Student: What are the two sequences?

Tutor: The target is a DUF956 family protein from Weissella, possibly a single domain of it: MSEVKQQQYEYSAPANAVMSPVNIRPGRLFYGDKALEFRSTSGGYILIPWRNVDYISFEIIWGFYYRGFVVKTTEGQQFEFIGGHGRHASTIMRKYLKAKQLRRRKSAFERMKIRWQAKKTS

The starting binder is a nanobody: QVQLVESGGGLVQAGGSLRLSCAASGITVSSYSMAWYRQDPGKQRALVARIDTRITLIYDDSVKGRFTISRDNAKNTVHLQMNSLKPEDTAVYYCNAHDSRTKQDYWGQGTQVTVSS

Predicted starting complex, target first:
């Protein structure tokens, strides 16, 4: 706790944490030098050190509209956030994560194209 | 044989503090996702705080910055420091160890926390 309390925040943005389909918690994401931090408006807290991130999947609809991202940890946990300001988020994350750890969720069109290609090559 | 034994509960006045301890045997606490849950009468157990093996932290909204989960690897123990206690914090608190590979959960017997106004 104390090690991460000393982190420097580069950016923060409004976001909702999706705890379940029926439990969405409004709050704010903080992008720091050591960790991604979510602070709920109701007092909850999620801290994810960059070292514990396996990959992050960004949700961009219509080719330009940023919706949010899902963080997958090396221990198999997933944290879904809506909001968080996409372009700033990805730029900051590239300072602490490798390019292969930052993924874009494929569109429905791209997913259909992949399934067609898999059928032809199997 | 995995055993988790909670201690440190009791009666405390509102605004007071308690430190819950969970002594583990049969596992190494640094290798498991460790958590504290609470159970109110007639309800399912609810997460209060979790610390994963690589120090991902989760605190429920009800904590409101008042509780801190920590591990003491030398004593193989997990703690919940509970400050600024309120009557609504009254519940049975359970220690949990989660194996992320097998999805197996281990539970202690619980410790009662009672906060009087």
């Amino acid at each position: 706790m104390s090690e991460v309390k000393q982190q420097q925040y580069e950016y923060s943005a409004p976001a909702n944490a999706v705890m379940s389909p029926v439990n969405i918690r409004p709050g704010r994401l903080f992008y720091g030098d050591k960790a991604l931090e979510f602070r709920s408006t109701s007092g909850g807290y999620i801290l994810i050190p960059w070292r514990n991130v396996d990959y992050i999947s960004f949700e961009i609809i219509w080719g330009f509209y940023y919706r949010g991202f899902v963080v997958k940890t090396t221990e198999g946990q997933q944290f879904e956030f809506i909001g968080g300001h996409g372009r700033h988020a990805s730029t900051i994350m590239r300072k602490y994560l490798k390019a292969k750890q930052l993924r874009r969720r494929k569109s429905a069109f791209e997913r259909m194209k992949i399934r067609w290609q898999a059928k032809k090559t199997s | 044989q995995v055993q988790l034994v909670e201690s440190g509960g009791g009666l405390v006045q509102a605004g007071g503090s308690l430190r819950l301890s969970c002594a583990a045997s049969g596992i190494t606490v640094s290798s498991y996702s460790m958590a504290w849950y609470r159970q109110d009468p007639g309800k399912q157990r609810a997460l209060v705080a979790r610390i994963d093996t690589r120090i991902t932290l989760i605190y429920d909204d009800s904590v409101k910055g008042r509780f801190t989960i920590s591990r003491d690897n030398a004593k193989n123990t997990v703690h919940l420091q509970m400050n600024s206690l309120k009557p609504e914090d009254t519940a049975v608190y359970y220690c949990n160890a989660h194996d992320s590979r097998t999805k197996q959960d281990y539970w202690g017997q619980g410790t009662q926390v009672t906060v009087s106004s």

Numbering runs sequentially along each chain, with no antibody scheme. All structures and effects on binding here are computed, so they are plausible estimates rather than measurements.

Student: Where does the nanobody sit?

Tutor: Its CDR2 runs along a target strand, with binder Leu57 and Tyr59 pairing backbones with target Leu47 and Tyr45. Binder residues 52 to 54 lie by target Asn52 and Glu75, while framework Asp60 and Asp61 form salt bridges with target Arg25. Each step changes the template, meaning the best design so far.

Student: What happens with R54N and L57S in CDR2?

Tutor: The pair ranks far worse. In the template, Arg54 rests against target Asn52 and Leu57 against target Leu47. With both shortened, the binder has no reliable placement, and neither change can be singled out.

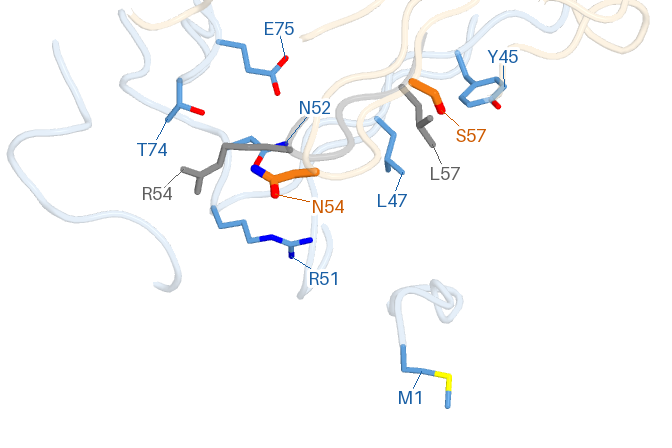
R54N and L57S near target Asn52 and Leu47, with old side chains gray, new ones orange and target residues blue. Only one of the repeated predictions is pictured each time, with dashes for its possible hydrogen bonds; some don't hold up in repeat predictions, and the text doesn't count them.

Student: And R54Y?

Tutor: It scores below the template, and the binder's position is uncertain. A rigid ring may fit less easily beside target Asn52 than a flexible arginine.

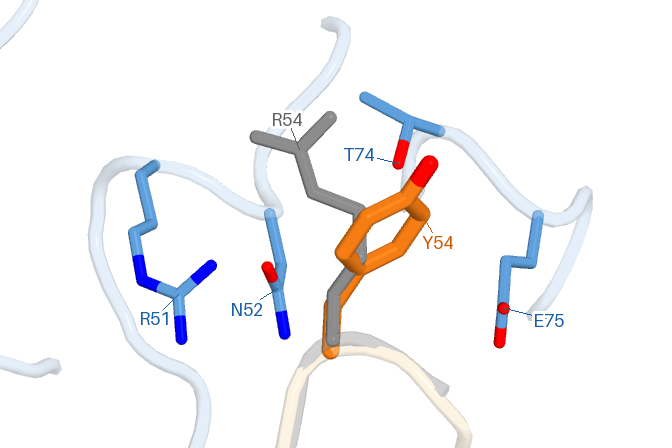
R54Y with target Arg51, Asn52 and Glu75.

Student: What about T56S, also in CDR2?

Tutor: The calculation strongly disfavors it. Thr56 hydrogen-bonds to target Asn52 and nestles against target Ile48 and Phe79. Serine keeps the hydroxyl, yet gives no dependable complex, which suggests that threonine's methyl matters against those hydrophobic neighbors.

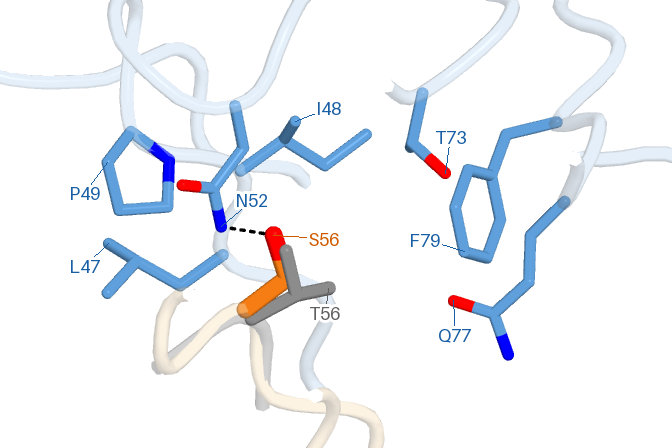
T56S with target Ile48, Asn52 and Phe79.

Student: How do Y59I and, in CDR3, S100N fare together?

Tutor: They score far below the template. Tyr59 lies against target Tyr45, whereas Ser100 only grazes target Glu75. Losing the aromatic contact could be costly, but the changes come together and the variant's placement is too uncertain to tell.

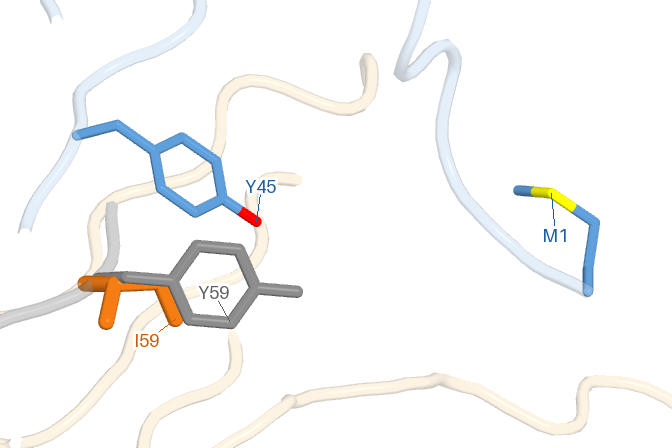
Y59I with target Met1 and Tyr45.

Student: What does T53V do in CDR2?

Tutor: It ranks about level, so the template stays. Valine gives up threonine's side-chain hydrogen bond to target Glu75 but keeps the backbone bond and the packing. The hydroxyl seems dispensable.

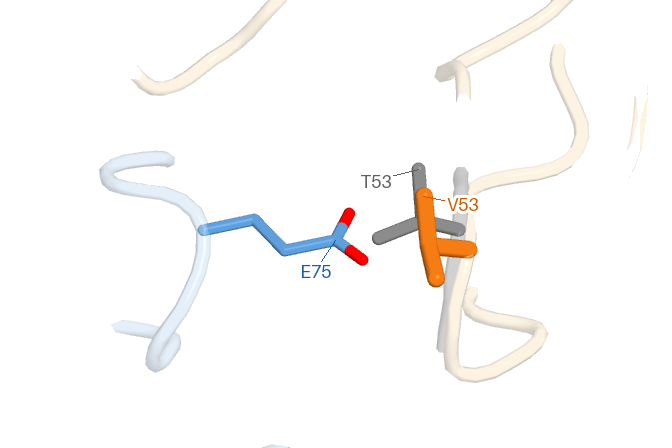
T53V with target Glu75.

Student: And S100F?

Tutor: It is expected to be a stronger binder and becomes the template. Where serine hardly reaches target Glu75, phenylalanine settles against target Gln77. The larger side chain probably covers surface that serine leaves exposed.

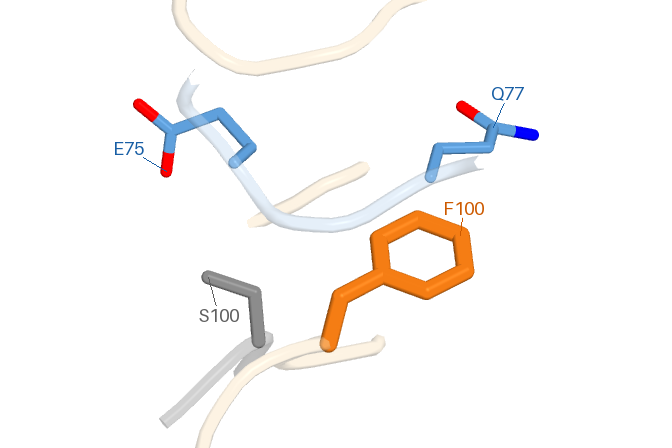
S100F with target Glu75 and Gln77.

Student: What about I58N in CDR2?

Tutor: It ranks much worse. Ile58 sits against target Ile46 and Phe79, while asparagine only brushes them and Tyr45. Binder Leu57 also loses its packing with target Leu47. A short polar side chain seems to cover this hydrophobic patch poorly.

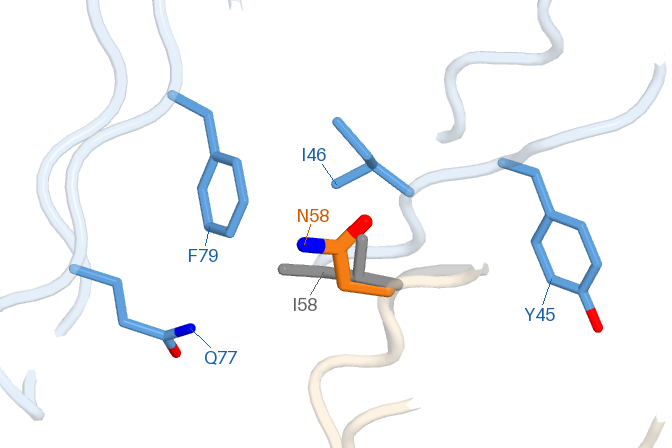
I58N with target Tyr45, Ile46 and Phe79.

Student: How does R54L with L57I turn out?

Tutor: That combination is heavily disfavored. The template's contacts, Arg54 with target Asn52 and Leu57 with target Leu47, give way to an unresolved arrangement. This step alone cannot separate the changes.

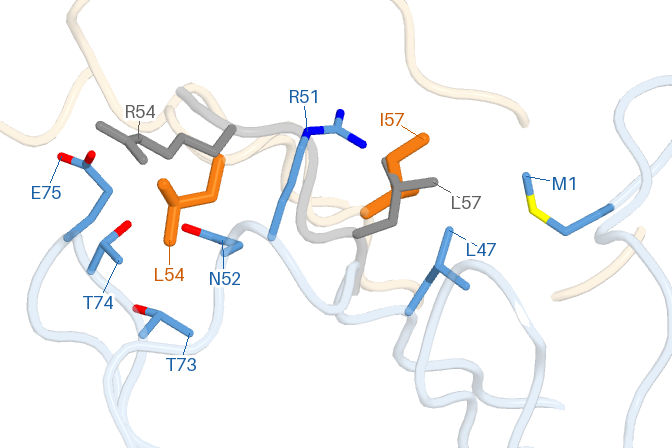
R54L and L57I laid onto the earlier design's pose, with target Leu47, Asn52 and Glu75.

Student: And R101N in CDR3?

Tutor: It scores about the same and is not kept. Arginine skims target Glu75, and asparagine skims Glu75 and Gly76, so the position seems peripheral. Hydrogen bonds appear from binder Arg54 to target Asn52 and from binder Lys64 to target Ser42, without a net gain.

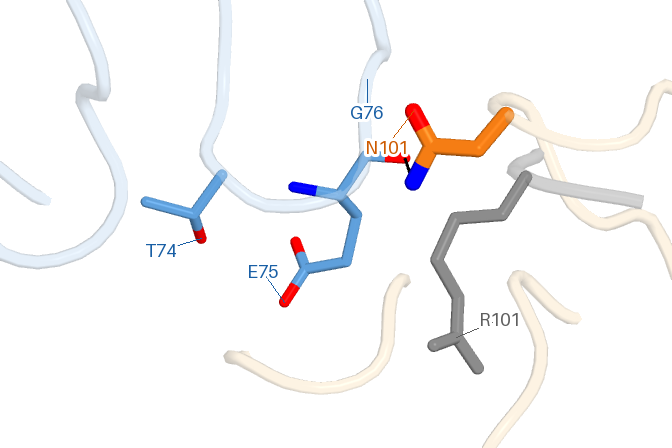
R101N with target Thr74, Glu75 and Gly76.

Student: What does R54L do alone?

Tutor: It falls far below the template. Leucine still touches target Asn52, and its backbone hydrogen-bonds to target Asn52 and Glu75. Binder Thr53 and Ile55 even gain packing, with target Glu75 and Glu3 respectively. The contacts don't explain the drop, though leucine may be ill-suited to such polar surroundings.

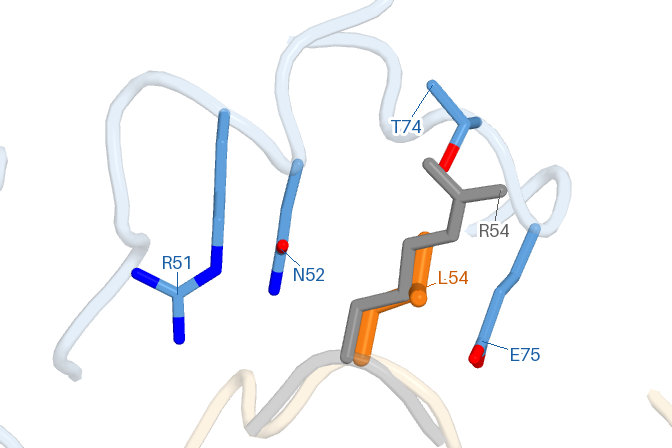
R54L with target Arg51, Asn52 and Glu75.

Student: And L57I alone?

Tutor: It is expected to be a weaker binder. Isoleucine keeps both the backbone pairing and the packing with target Leu47, and binder Thr53 gains contact with target Glu75. Nothing there accounts for the loss, although branching next to the backbone could worsen the fit.

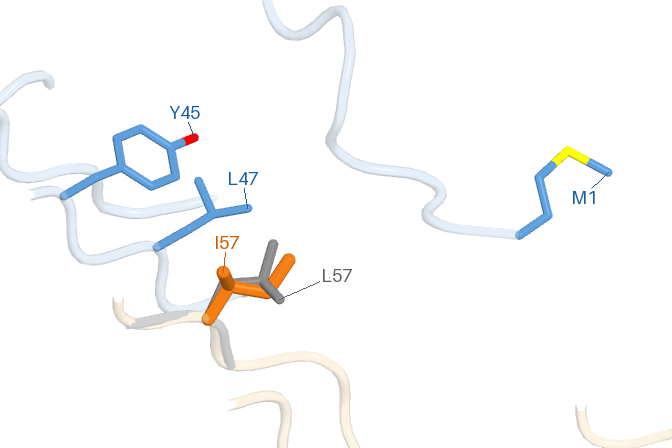
L57I with target Tyr45 and Leu47.

Student: What about I55G in CDR2?

Tutor: The calculation favors it, and it joins Phe100 in the template. Isoleucine only brushes target Leu47 and Pro49; glycine does likewise and also nears target Arg51. Binder Thr56 loses its packing with target Ile48, but binder Arg54 gains a backbone hydrogen bond to target Arg51. Binder Thr53 now meets target Glu75, and binder Lys64 bonds to the backbone of target Ser42. Glycine's backbone freedom may let the loop settle better.

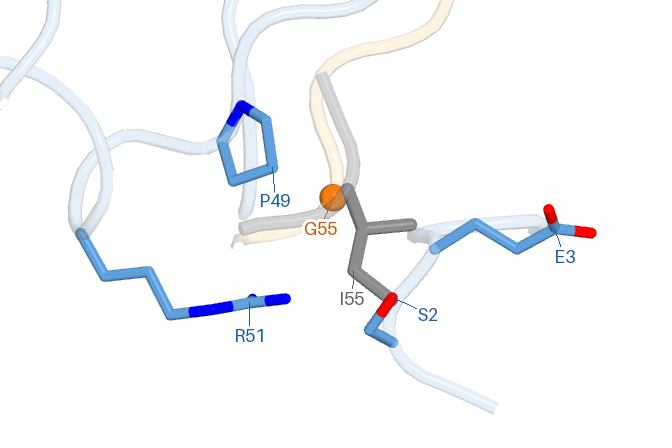
I55G with target Pro49 and Arg51.

Student: How do R54L and R101N do on this template?

Tutor: They rank worse, and the binder docks differently. Arg54 hydrogen-bonds to target Arg51 and Glu75, but Leu54 moves to target Phe38, Gly44, Tyr45 and Ile46, pairing backbones with Tyr45. Residue 101 trades target Thr74 and Glu75 for a bond to the backbone of target Gly43. Earlier single changes point toward leucine as the cause, but on another template.

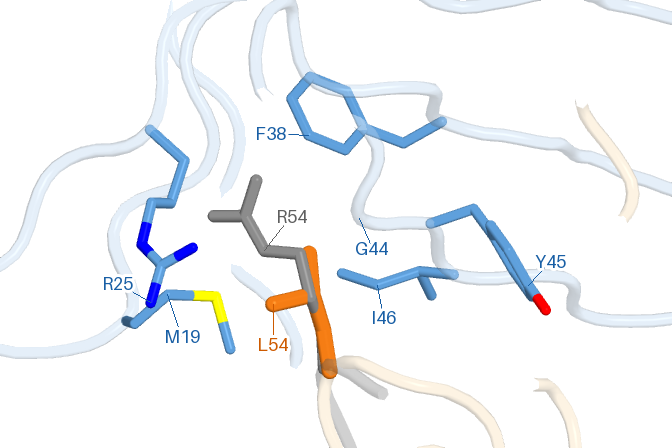
R54L with the old binder laid onto the new pose, near target Phe38, Tyr45 and Ile46.

Student: What about I51H and D52R in CDR2?

Tutor: Together they score far lower. Binder Ile51 has no consistent target contact, while binder Asp52 hydrogen-bonds to target Asn52 and sits close to the like-charged target Glu75. Arginine would seem to complement that charge, yet no trustworthy complex emerges. It may be too bulky, or histidine may disturb the nanobody itself.

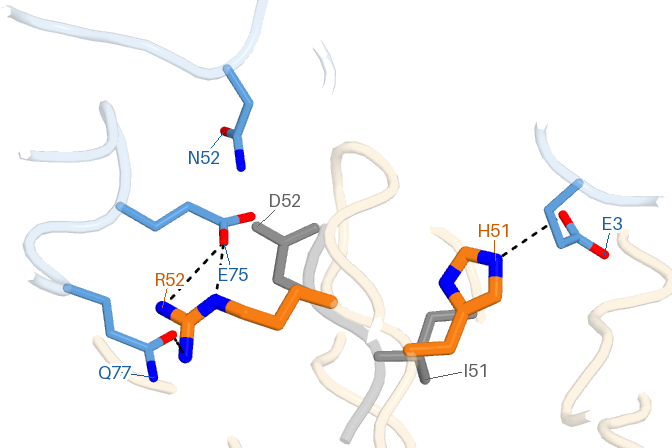
D52R and I51H with target Asn52, Glu75 and Gln77.

Student: And I58Q?

Tutor: It ranks about the same, leaving the template as it is. Isoleucine's packing with target Phe79 becomes light contact with target Met19, Tyr45, Ile46, Gln77 and Phe79. So polarity alone probably doesn't explain asparagine's result. Glutamine's extra length may help, although the templates differ.

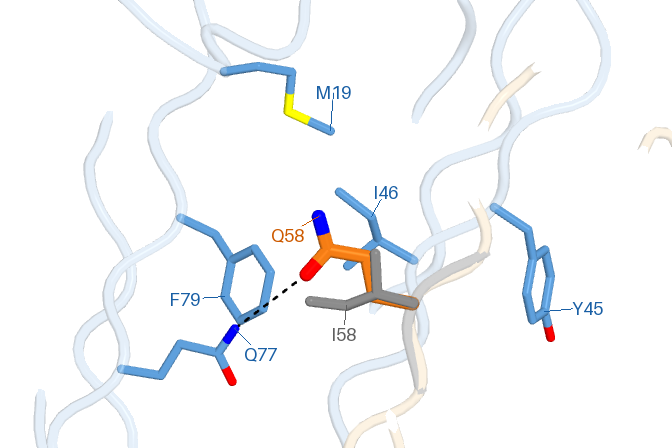
I58Q with target Met19, Ile46 and Phe79.

Student: What does R54L do by itself now that Gly55 is present?

Tutor: It ranks far worse, with no settled binding position. Arg54 touches target Asn52 and uses its side chain to bond to the backbone of target Arg51. Leucine cannot make that bond, which may contribute.

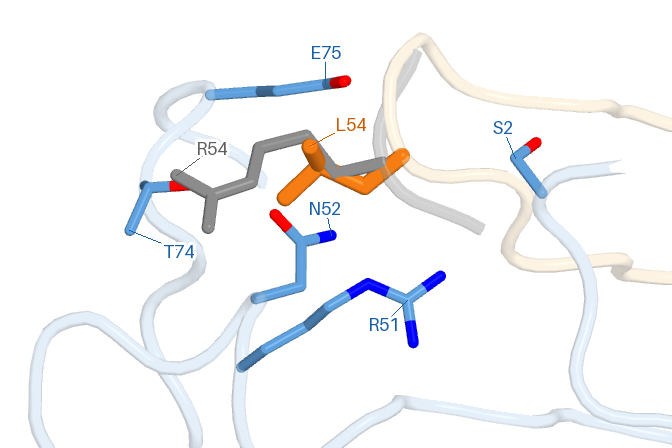
R54L laid onto the earlier design's pose, with target Arg51, Asn52 and Glu75.

Student: How about D52S with T53P?

Tutor: The pair scores above the template, and both are carried forward. Binder Ser52 gives up aspartate's hydrogen bond to target Asn52, but replaces a like-charge encounter with target Glu75 by a hydrogen bond to it. Pro53 loses threonine's hydrogen bonds yet stays against Glu75, which binder Arg54 now packs against too. Relieved repulsion and a stiffer loop are both plausible, and neither change is isolated.

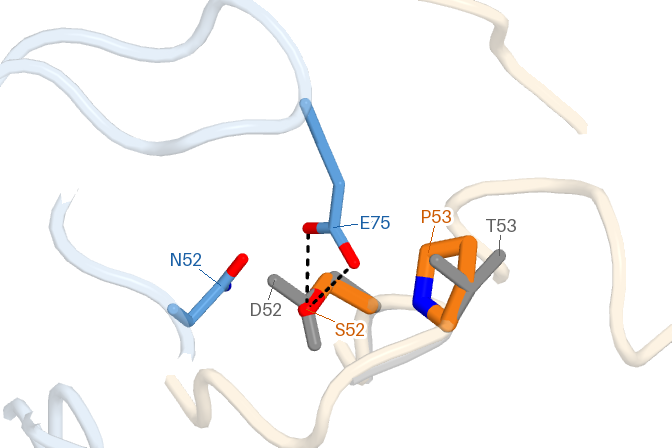
D52S and T53P with target Asn52 and Glu75.

Student: And R54Q?

Tutor: It scores level with the template and is not adopted. Glutamine keeps the backbone hydrogen bonds to target Arg51 and Glu75 and the packing with target Asn52 and Glu75. It loses arginine's side-chain bonds to target Thr74 and the Arg51 backbone, but also sheds the like charge near Arg51. These effects may cancel. On this template, a long polar side chain appears sufficient without a positive charge.

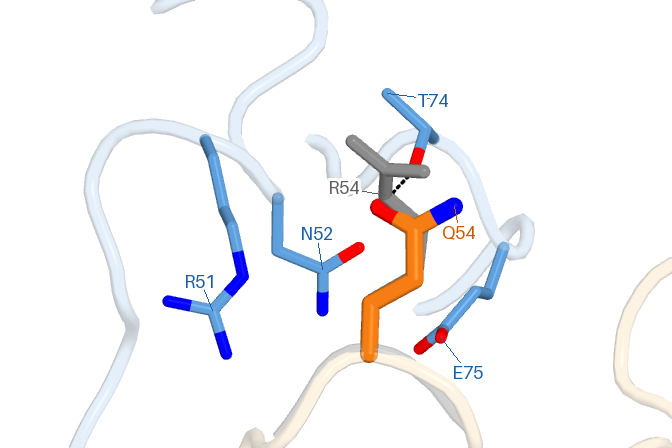
R54Q with target Arg51, Asn52, Thr74 and Glu75.

Student: Which design is best overall?

Tutor: The one carrying D52S, T53P, I55G and S100F, which ranks far better than the start and has a confidently predicted interface: QVQLVESGGGLVQAGGSLRLSCAASGITVSSYSMAWYRQDPGKQRALVARISPRGTLIYDDSVKGRFTISRDNAKNTVHLQMNSLKPEDTAVYYCNAHDFRTKQDYWGQGTQVTVSS

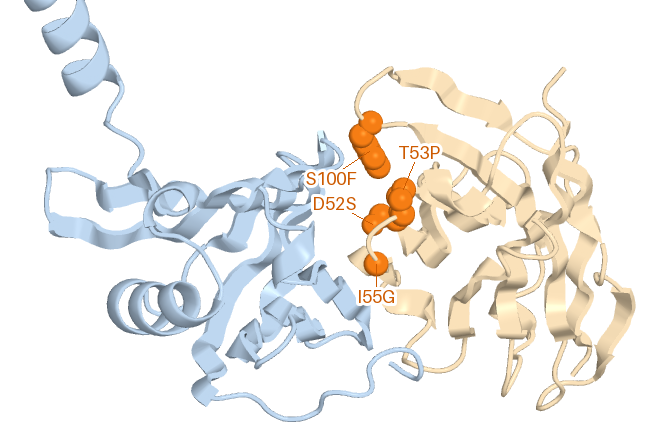
The final complex, with the target pale blue, the binder pale orange and side chains that differ from the start as orange spheres.

Student: So what does this target want from a binder?

Tutor: The predictions favor a CDR2 strand paired with target Tyr45 and Leu47, with binder Leu57 and Tyr59 lying against them and Thr56 offering both a hydroxyl to target Asn52 and packing against target Phe79. Binder position 58 takes isoleucine or glutamine. Binder Asp60 and Asp61 retain their salt bridges to target Arg25, though no step tests them.

Around target Glu75, the predictions favor serine with proline at binder positions 52 and 53, a long polar side chain at 54 and glycine at 55. Phenylalanine at binder position 100 adds contact with target Gly76 and Gln77, while 101 tolerates asparagine. The binder changes to avoid are leucine or tyrosine at 54, serine at 56, isoleucine at 57 and asparagine at 58.